The binder covers a largely helical surface of the target, a repressor domain protein. This surface combines an aromatic patch, a hydrophobic stretch of the C-terminal helix and a scattering of charged side chains. The starting design is a four-helix minibinder of 77 residues.

Target sequence: MEFSKEVKTVSSFKNSDFGELKIIIIDEEPYFIGSPIASFLGYTNPRKAIRDHVDEDDRLIMKVPDTQGWNETFRPYTPNTKILIINESGLYSLIFGSKMDFAKKFKKWVTSEVLPSIRKTGSYSITPKDYPSALRALADEIDAKIEP

Starting binder sequence: SDEEAERLKEMAENVKDERIRKKLLIFAAMLFVAPDLAEVREEIIRTLERLIRKLKKHDPDDPLIDAFEFIVKYLRQ

Co-folded model of the target and the binder:
């Protein structure tokens, strides 16, 4: 699925164990580049891991913008390269699906430093209402199965 | 906890319906990985208990029952 909306901001967080994590804000929502995260979490095939664990609604293909300055923002990716990005729910799905010993340090860094930092800037928030939404989707599927 | 998350993943493998299993795992990921459930905890419990009652009436051997009861216990500790 090709990206039609304008990227508003890109933030970067660095950690000596993991390197650089980029946060891409699209329409007030944070997205993450999926492949480096899957690699940090110990998945041997990052693209397969994302297909297997991340819902289609939680991921999309983004083309790296071909504008001056964006090359450094999206290193090592070059302009017009297609990259797979995931939202926060997709990030949780990758963490949940990974082996816990690979994921433990990464999970702690993301939940204790990265996500709180971007929430403090007011760039976005996942509200508690997102959990009722996920549960409602599950409930609707169950109801359709048993109440035809 | 890590042990509880692994237990739920095992329970989810018993759910035959692929669509339901996928949605269960998405919900579980939010429960066990995402922070800050306090505002919605009681709503989640009420919804799960409603679903448990429906499932028990429809098929008391449905593996979703065990998974949902496990989640309710987790949320109440």
């Amino acid at each position: 699925m090709e990206f039609s909306k304008e990227v508003k901001t890109v933030s970067s967080f660095k950690n000596s164990d993991f390197g650089e994590l980029k946060i891409i804000i699209i329409d007030e929502e944070p997205y993450f580049i999926g492949s480096p995260i899957a690699s940090f979490l110990g998945y041997t095939n990052p693209r397969k891991a994302i297909r297997d664990h991340v819902d289609e609604d939680d991921r999309l293909i983004m083309k790296v913008p071909d504008t001056q300055g964006w090359n450094e923002t999206f290193r090592p990716y070059t302009p017009n390269t297609k990259i797979l990005i995931i939202n926060e729910s997709g990030l949780y799905s990758l963490i949940f699906g990974s082996k816990m010993d690979f994921a433990k340090k990464f999970k702690k860094w993301v939940t204790s430093e990265v996500l709180p930092s971007i929430r403090k800037t007011g760039s976005y928030s996942i509200t508690p209402k997102d959990y009722p939404s996920a549960l409602r989707a599950l409930a609707d599927e169950i109801d359709a199965k048993i109440e035809p | 906890s890590d042990e509880e998350a692994e237990r739920l993943k095992e329970m989810a493998e018993n759910v035959k319906d692929e669509r339901i299993r996928k949605k269960l795992l998405i919900f579980a990921a939010m429960l066990f990985v995402a922070p800050d459930l306090a505002e919605v905890r009681e709503e989640i419990i009420r919804t799960l208990e409603r679903l448990i009652r429906k499932l028990k009436k429809h098929d008391p051997d449905d593996p979703l029952i065990d998974a949902f009861e496990f989640i309710v216990k987790y949320l109440r500790q």

All structures and outcomes here are computed, and none has been measured. Each trial makes replacements in the binder and is compared with the reference, the best design up to that point.

## Trial 1

With A5→I, M30→Q and I44→H, the binder is predicted to bind more weakly. In the reference, A5 rests on the target's F96, M30 lies against its D130 and Y131, and I44 meets its L135. The variant has no reliable placement, so the cause is unresolved.

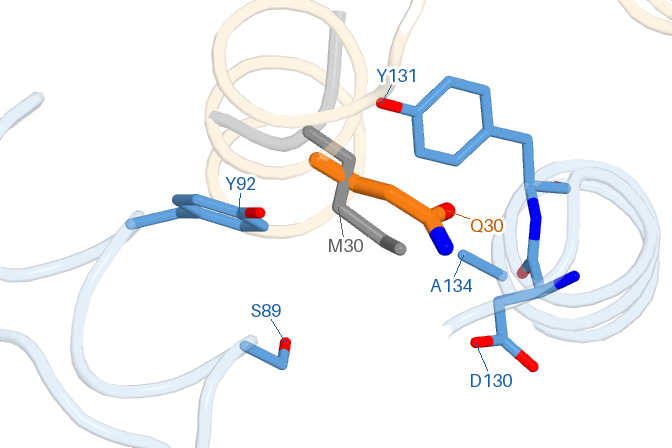
M30→Q overlaid on the reference pose near target S89, D130 and Y131, with the old side chain gray, the new one orange and target residues blue. Dashes in these pictures mark polar contacts in a single prediction; the text follows the consensus of the predictions, so the two can differ.

## Trial 2

F27→W, M30→I, I44→V and L64→F give a much weaker predicted binder, with no dependable pose. The original residues cover target L135, Y131 and I142. Larger rings and altered branching may fit this surface poorly.

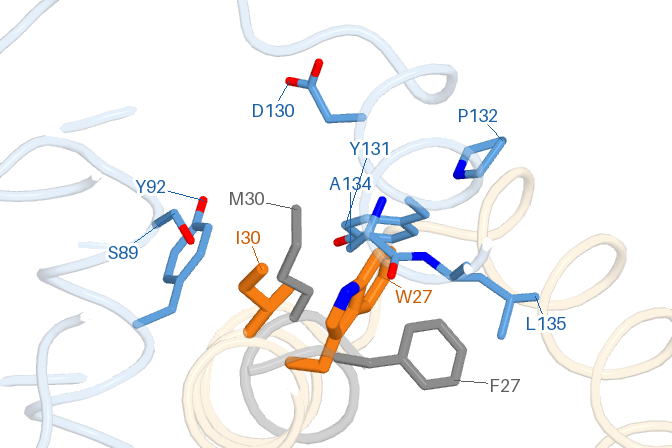
M30→I and F27→W overlaid on the reference pose near target Y131, A134 and L135.

## Trial 3

Predicted binding falls sharply with L25→V, R50→E and L55→F. L25 only grazes target F96, L55 contacts target I142, and R50 forms a salt bridge with target D143. The new pose is uncertain, but glutamate would turn that attraction into repulsion.

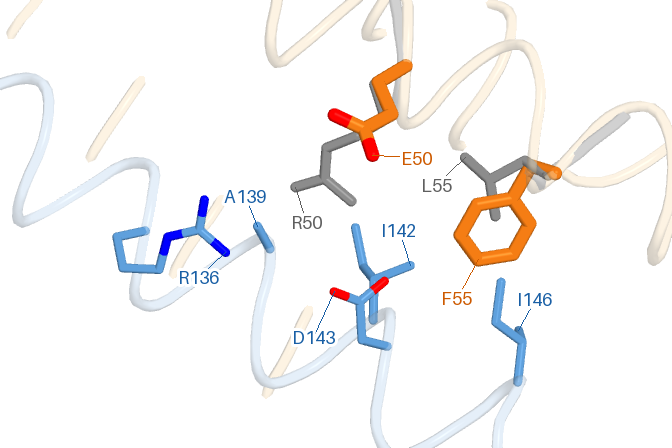
L55→F and R50→E overlaid on the reference pose near target I142, D143 and I146.

## Trial 4

D17→Q alone is predicted to weaken binding greatly. D17 sits in a binder loop close to the like-charged target E141, so neutralizing it might seem helpful. The variant cannot be placed with confidence, and this contact does not explain the loss.

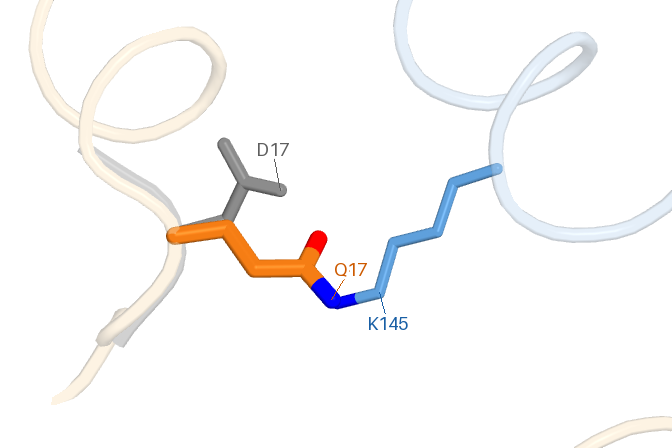
D17→Q overlaid on the reference pose near target K145.

## Trial 5

The variant with V33→L, D36→N, E39→P and L55→V is predicted to bind more tightly and becomes the reference. L33 keeps valine's contacts with target Y92, I95 and F96 and also reaches K107. Where D36 skimmed target Y131, N36 hydrogen-bonds to the backbone of target I126. Position 39 still meets target P128, while the shorter V55 has only marginal contact with target I142.

Elsewhere, binder D2 gains a salt bridge to target K107, and binder K9 and K22 gain hydrogen bonds to the target backbone, although binder K54 loses its bridge to target E147. Fuller coverage by L33 may contribute, but no replacement is tested alone.

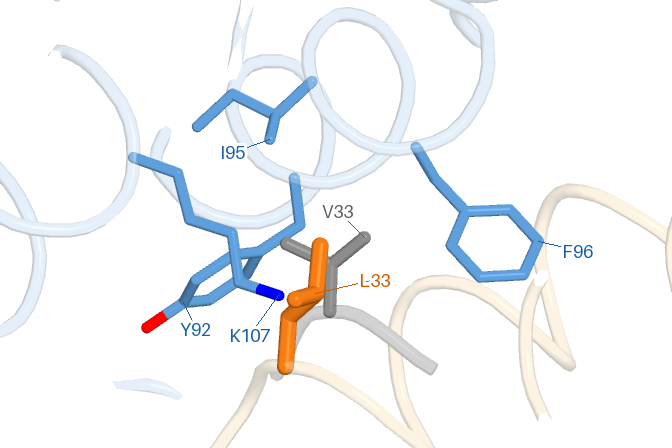
V33→L beside target Y92, I95, F96 and K107.

## Trial 6

On its own, A5→I is predicted to bind far more weakly and yields no trustworthy pose. Alanine in helix 1 lies directly against target F96, where a branched side chain probably lacks room. This may also have hurt trial 1.

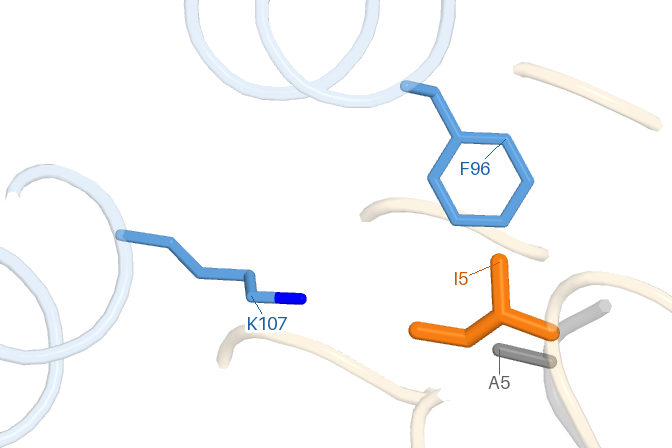
A5→I beside target F96 and K107.

## Trial 7

Together, I26→R, F27→L and I44→H are predicted to tighten binding, and all are carried forward. I26 simply lay against target D55. Arginine keeps that contact, forms a salt bridge with target D58 and hydrogen-bonds to target S89, which plausibly suits this acidic region despite the nearby target K129.

L27 retains target A134 and L135 and adds Y131. H44 trades contact with target L135 for P132 and a hydrogen bond to Y131. The gain belongs to the set, and comes despite the loss of binder D2's salt bridge and of backbone hydrogen bonds from binder A34 and P35 to target Y131.

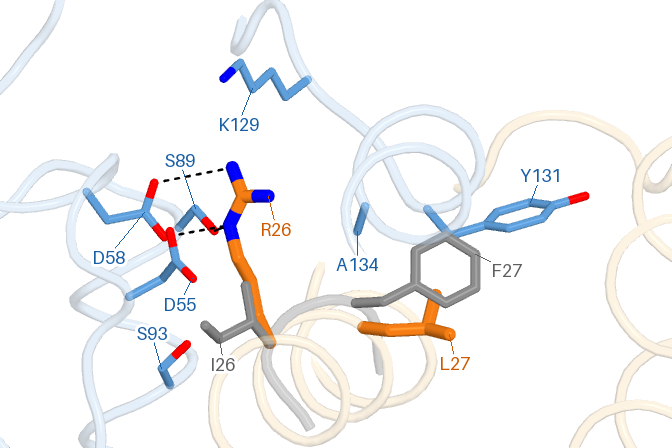
I26→R and F27→L among target D55, D58, S89, Y131 and A134.

## Trial 8

K23→Q, L24→Y and L33→F make the predicted binding much weaker. Q23 reduces a salt bridge with target D55 to a hydrogen bond and no longer touches target A137 or E141. Y24 nearly loses target L138, and F33 gives up target I95 and a backbone hydrogen bond to target K107. The lost charge and ill-fitting rings could each contribute.

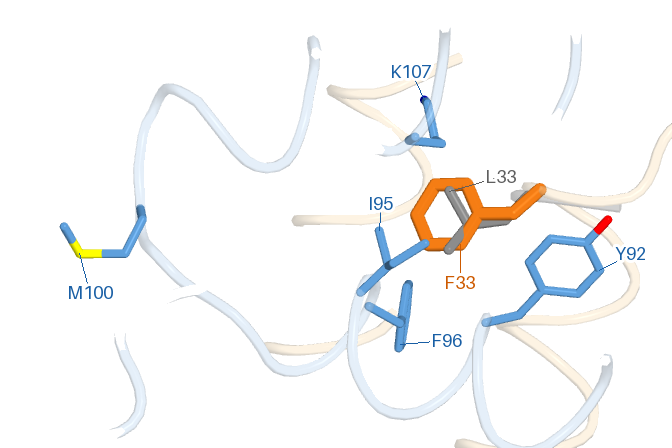
L33→F beside target Y92, I95, F96 and K107.

## Trial 9

A binder carrying K23→E, A29→S and A38→L is expected to bind far more weakly, and its position is uncertain. Glutamate would face the acidic target D55 and E141 where lysine offered a complementary charge. Serine brings a polar group to target Y92 and F96, and leucine adds bulk beside target Y131 and P132.

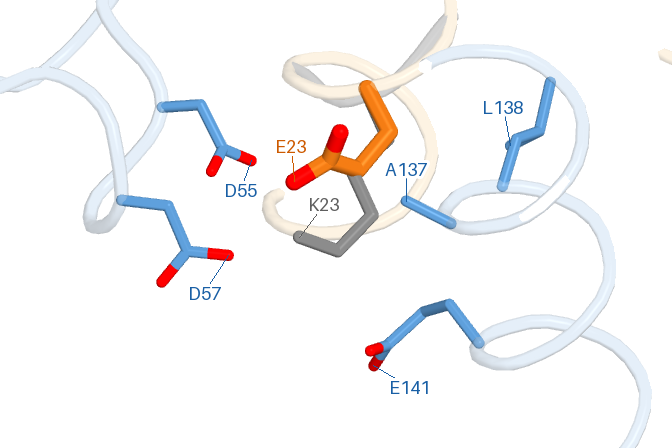
K23→E overlaid on the reference pose near target D55, L138 and E141.

## Trial 10

D17→Q, now made in the current reference, is predicted to bind much more weakly, with no settled pose. Here D17 forms a salt bridge with target K145, which glutamine cannot keep. That bridge was not evident in the reference for trial 4, so aspartate may also help shape the binder's loop.

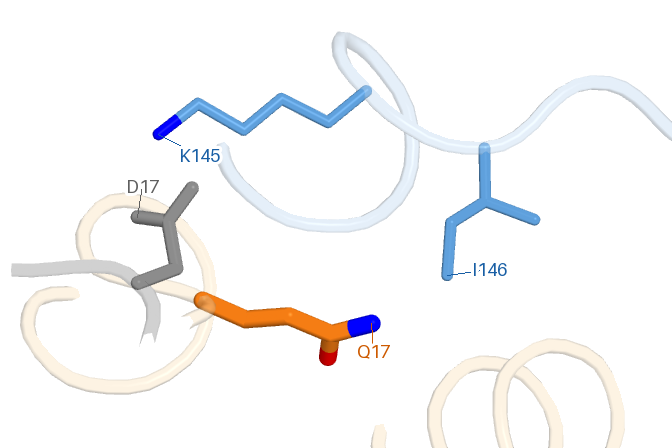
D17→Q overlaid on the reference pose near target K145 and I146.

## Trial 11

A large drop in predicted binding follows A5→Q, K9→G, F32→L and R50→F. A5, K9 and F32 all contact target F96, and K9 hydrogen-bonds to the target backbone from F96 to S98. No reliable pose emerges, but glycine would remove K9's reach, and F50 cannot form a salt bridge with target D143.

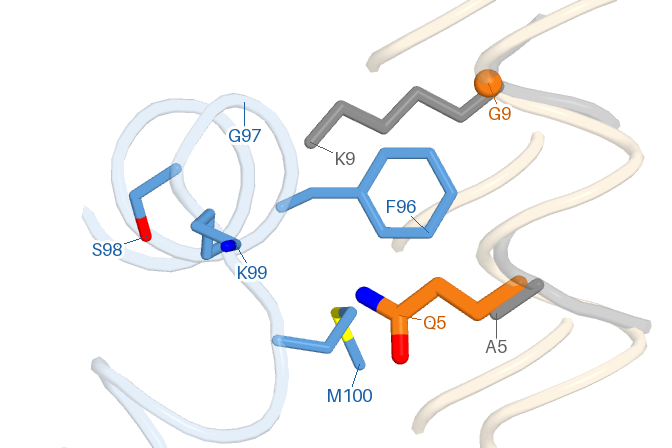
K9→G and A5→Q overlaid on the reference pose near target F96, G97 and S98.

## Trial 12

With A5→Y, R26→Y, A29→R and L48→I, binding is predicted to be far weaker, and the complex is poorly defined. Large side chains replace both alanines against target F96, which suggests crowding. Y26 also lacks the charge to pair with target D58, and I48 reshapes a contact with target L135.

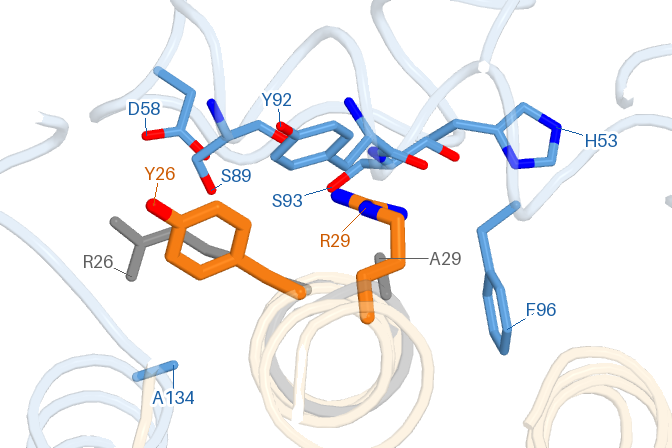
R26→Y and A29→R overlaid on the reference pose near target D58, S89, Y92 and F96.

## Trial 13

L33→T, R50→V and L75→F are predicted to weaken binding severely, leaving no credible placement. Threonine is shorter and more polar than the leucine covering target Y92, I95 and F96. V50 cannot pair with target D143, and F75 enlarges a residue that touches target Y131.

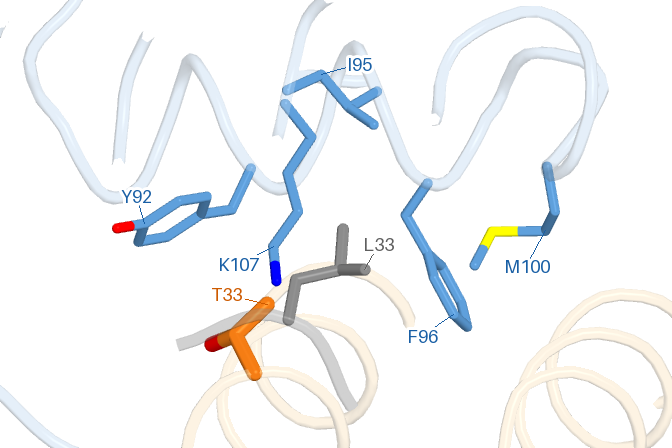
L33→T overlaid on the reference pose near target Y92, I95 and F96.

## Trial 14

The single replacement M30→Q is predicted to bind more tightly and enters the reference. Methionine lay along target K129, D130 and Y131. Glutamine keeps Y131 and hydrogen-bonds to target S89, so its amide probably suits this partly polar site. Trial 1 included the same replacement, but with other changes and in a different background.

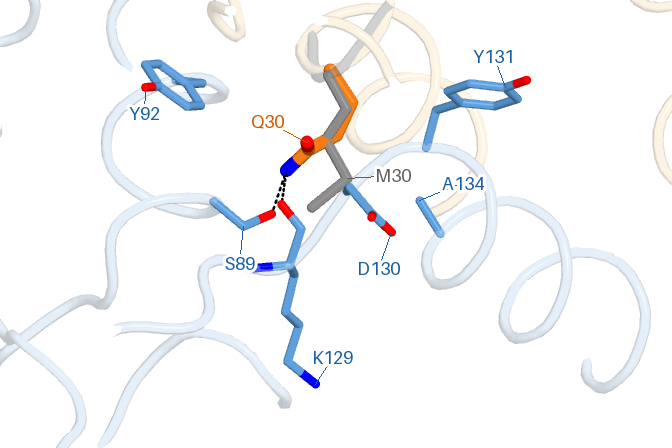
M30→Q beside target S89, K129, D130 and Y131.

## Trial 15

Predicted binding is much weaker for R26→L, A34→D, L37→F and L51→Y, and the pose is doubtful. L26 cannot bridge to target D58, and D34 puts a charge beside target Y92. The new rings may crowd target Y131 at position 37 and target A139 and I142 at position 51.

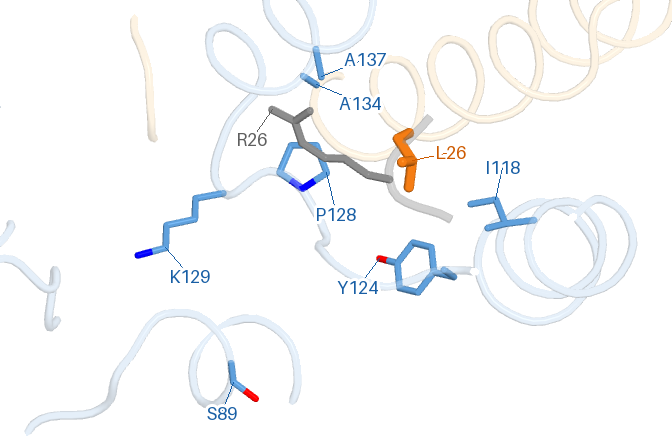
R26→L with target S89, K129 and A134.

## Trial 16

D2→E, L33→K and K57→N give far weaker predicted binding and no firm placement. D2 pairs with target K104 and glutamate preserves its charge, while K57 has no steady partner. The likeliest cause, though not isolated, is the charge K33 brings to the hydrophobic patch beside target K107.

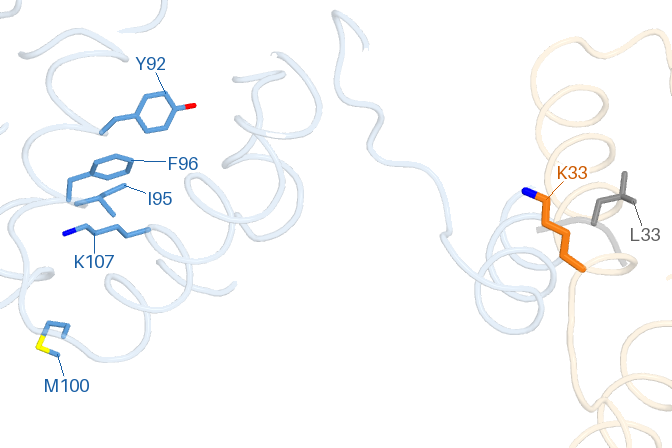
L33→K beside target Y92, I95, F96 and K107.

## Trial 17

L75→A leaves predicted binding about unchanged, and the reference is kept. Neither side chain makes steady contact with the target, consistent with this helix 4 position now lying outside the interface.

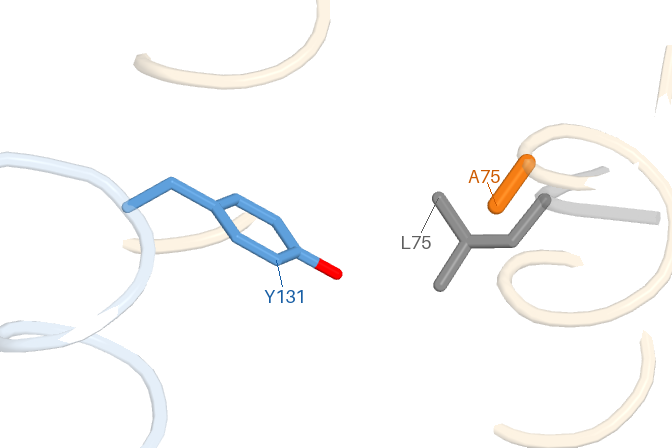
L75→A near target Y131.

## Trial 18

The combination K22→R, K23→R, H44→V and D66→A is predicted to bind more weakly. R22 loses lysine's hydrogen bond to the backbone of target R51 and its contact with target V54. R23 keeps the bridge to target D55 but leaves E141. V44 holds target L135 without Y131 or P132, and position 66 remains off the interface. Conserving charge alone appears not to conserve the fit.

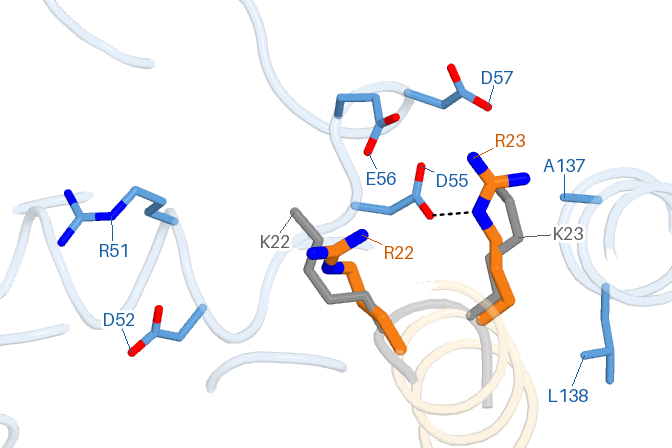
K23→R and K22→R near target R51, D52, D55, E56 and L138.

## Trial 19

With K22→E alone, the binder is predicted to bind far more weakly and has no reliable pose. Although K22 sits near the like-charged target R59, it hydrogen-bonds to the backbone of target R51. Glutamate cannot donate that bond and is probably repelled by target D52, D55 and E56.

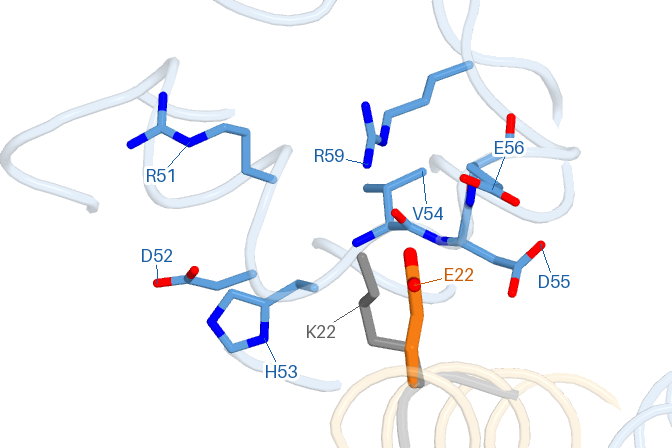
K22→E overlaid on the reference pose near target R51, D52, D55, E56 and R59.

## What the predictions favor

The best design is that of trial 14, which has a confidently modelled interface and is predicted to bind far more tightly than the start. It carries I26→R, F27→L, M30→Q, V33→L, D36→N, E39→P, I44→H and L55→V.

Final binder sequence: SDEEAERLKEMAENVKDERIRKKLLRLAAQLFLAPNLAPVREEHIRTLERLIRKVKKHDPDDPLIDAFEFIVKYLRQ

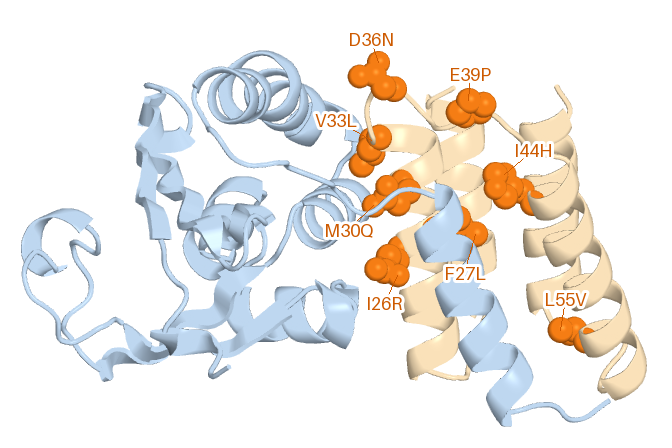
The final complex, with the target pale blue, the binder pale orange and side chains that differ from the start as orange spheres.

At the target's Y92, I95 and F96, the predictions favor close nonpolar packing: alanine at binder positions 5 and 29, phenylalanine at 32 and leucine at 33, with K9 bonding to the adjacent target backbone. The target's L135, L138 and I142 are covered by binder I20, L24, L27, L48, L51, L64 and F68. Between these patches, binder Q30 and H44 suit the partly polar surroundings of target S89 and Y131.

Around the acidic stretch from target D52 to D58, the predictions favor binder K22, K23 and R26. Binder R50 and K54 pair with target D143, and binder D17 with target K145.

The clearest changes to avoid, each tested alone, are isoleucine at binder position 5, glutamine at 17 and glutamate at 22. Grouped replacements argue less directly against larger rings at packed positions, polar or charged side chains at 33, and loss of positive charge at 23, 26 or 50. A nearby like charge is not sufficient reason to replace a residue, as binder D17 and K22 both show in these predictions.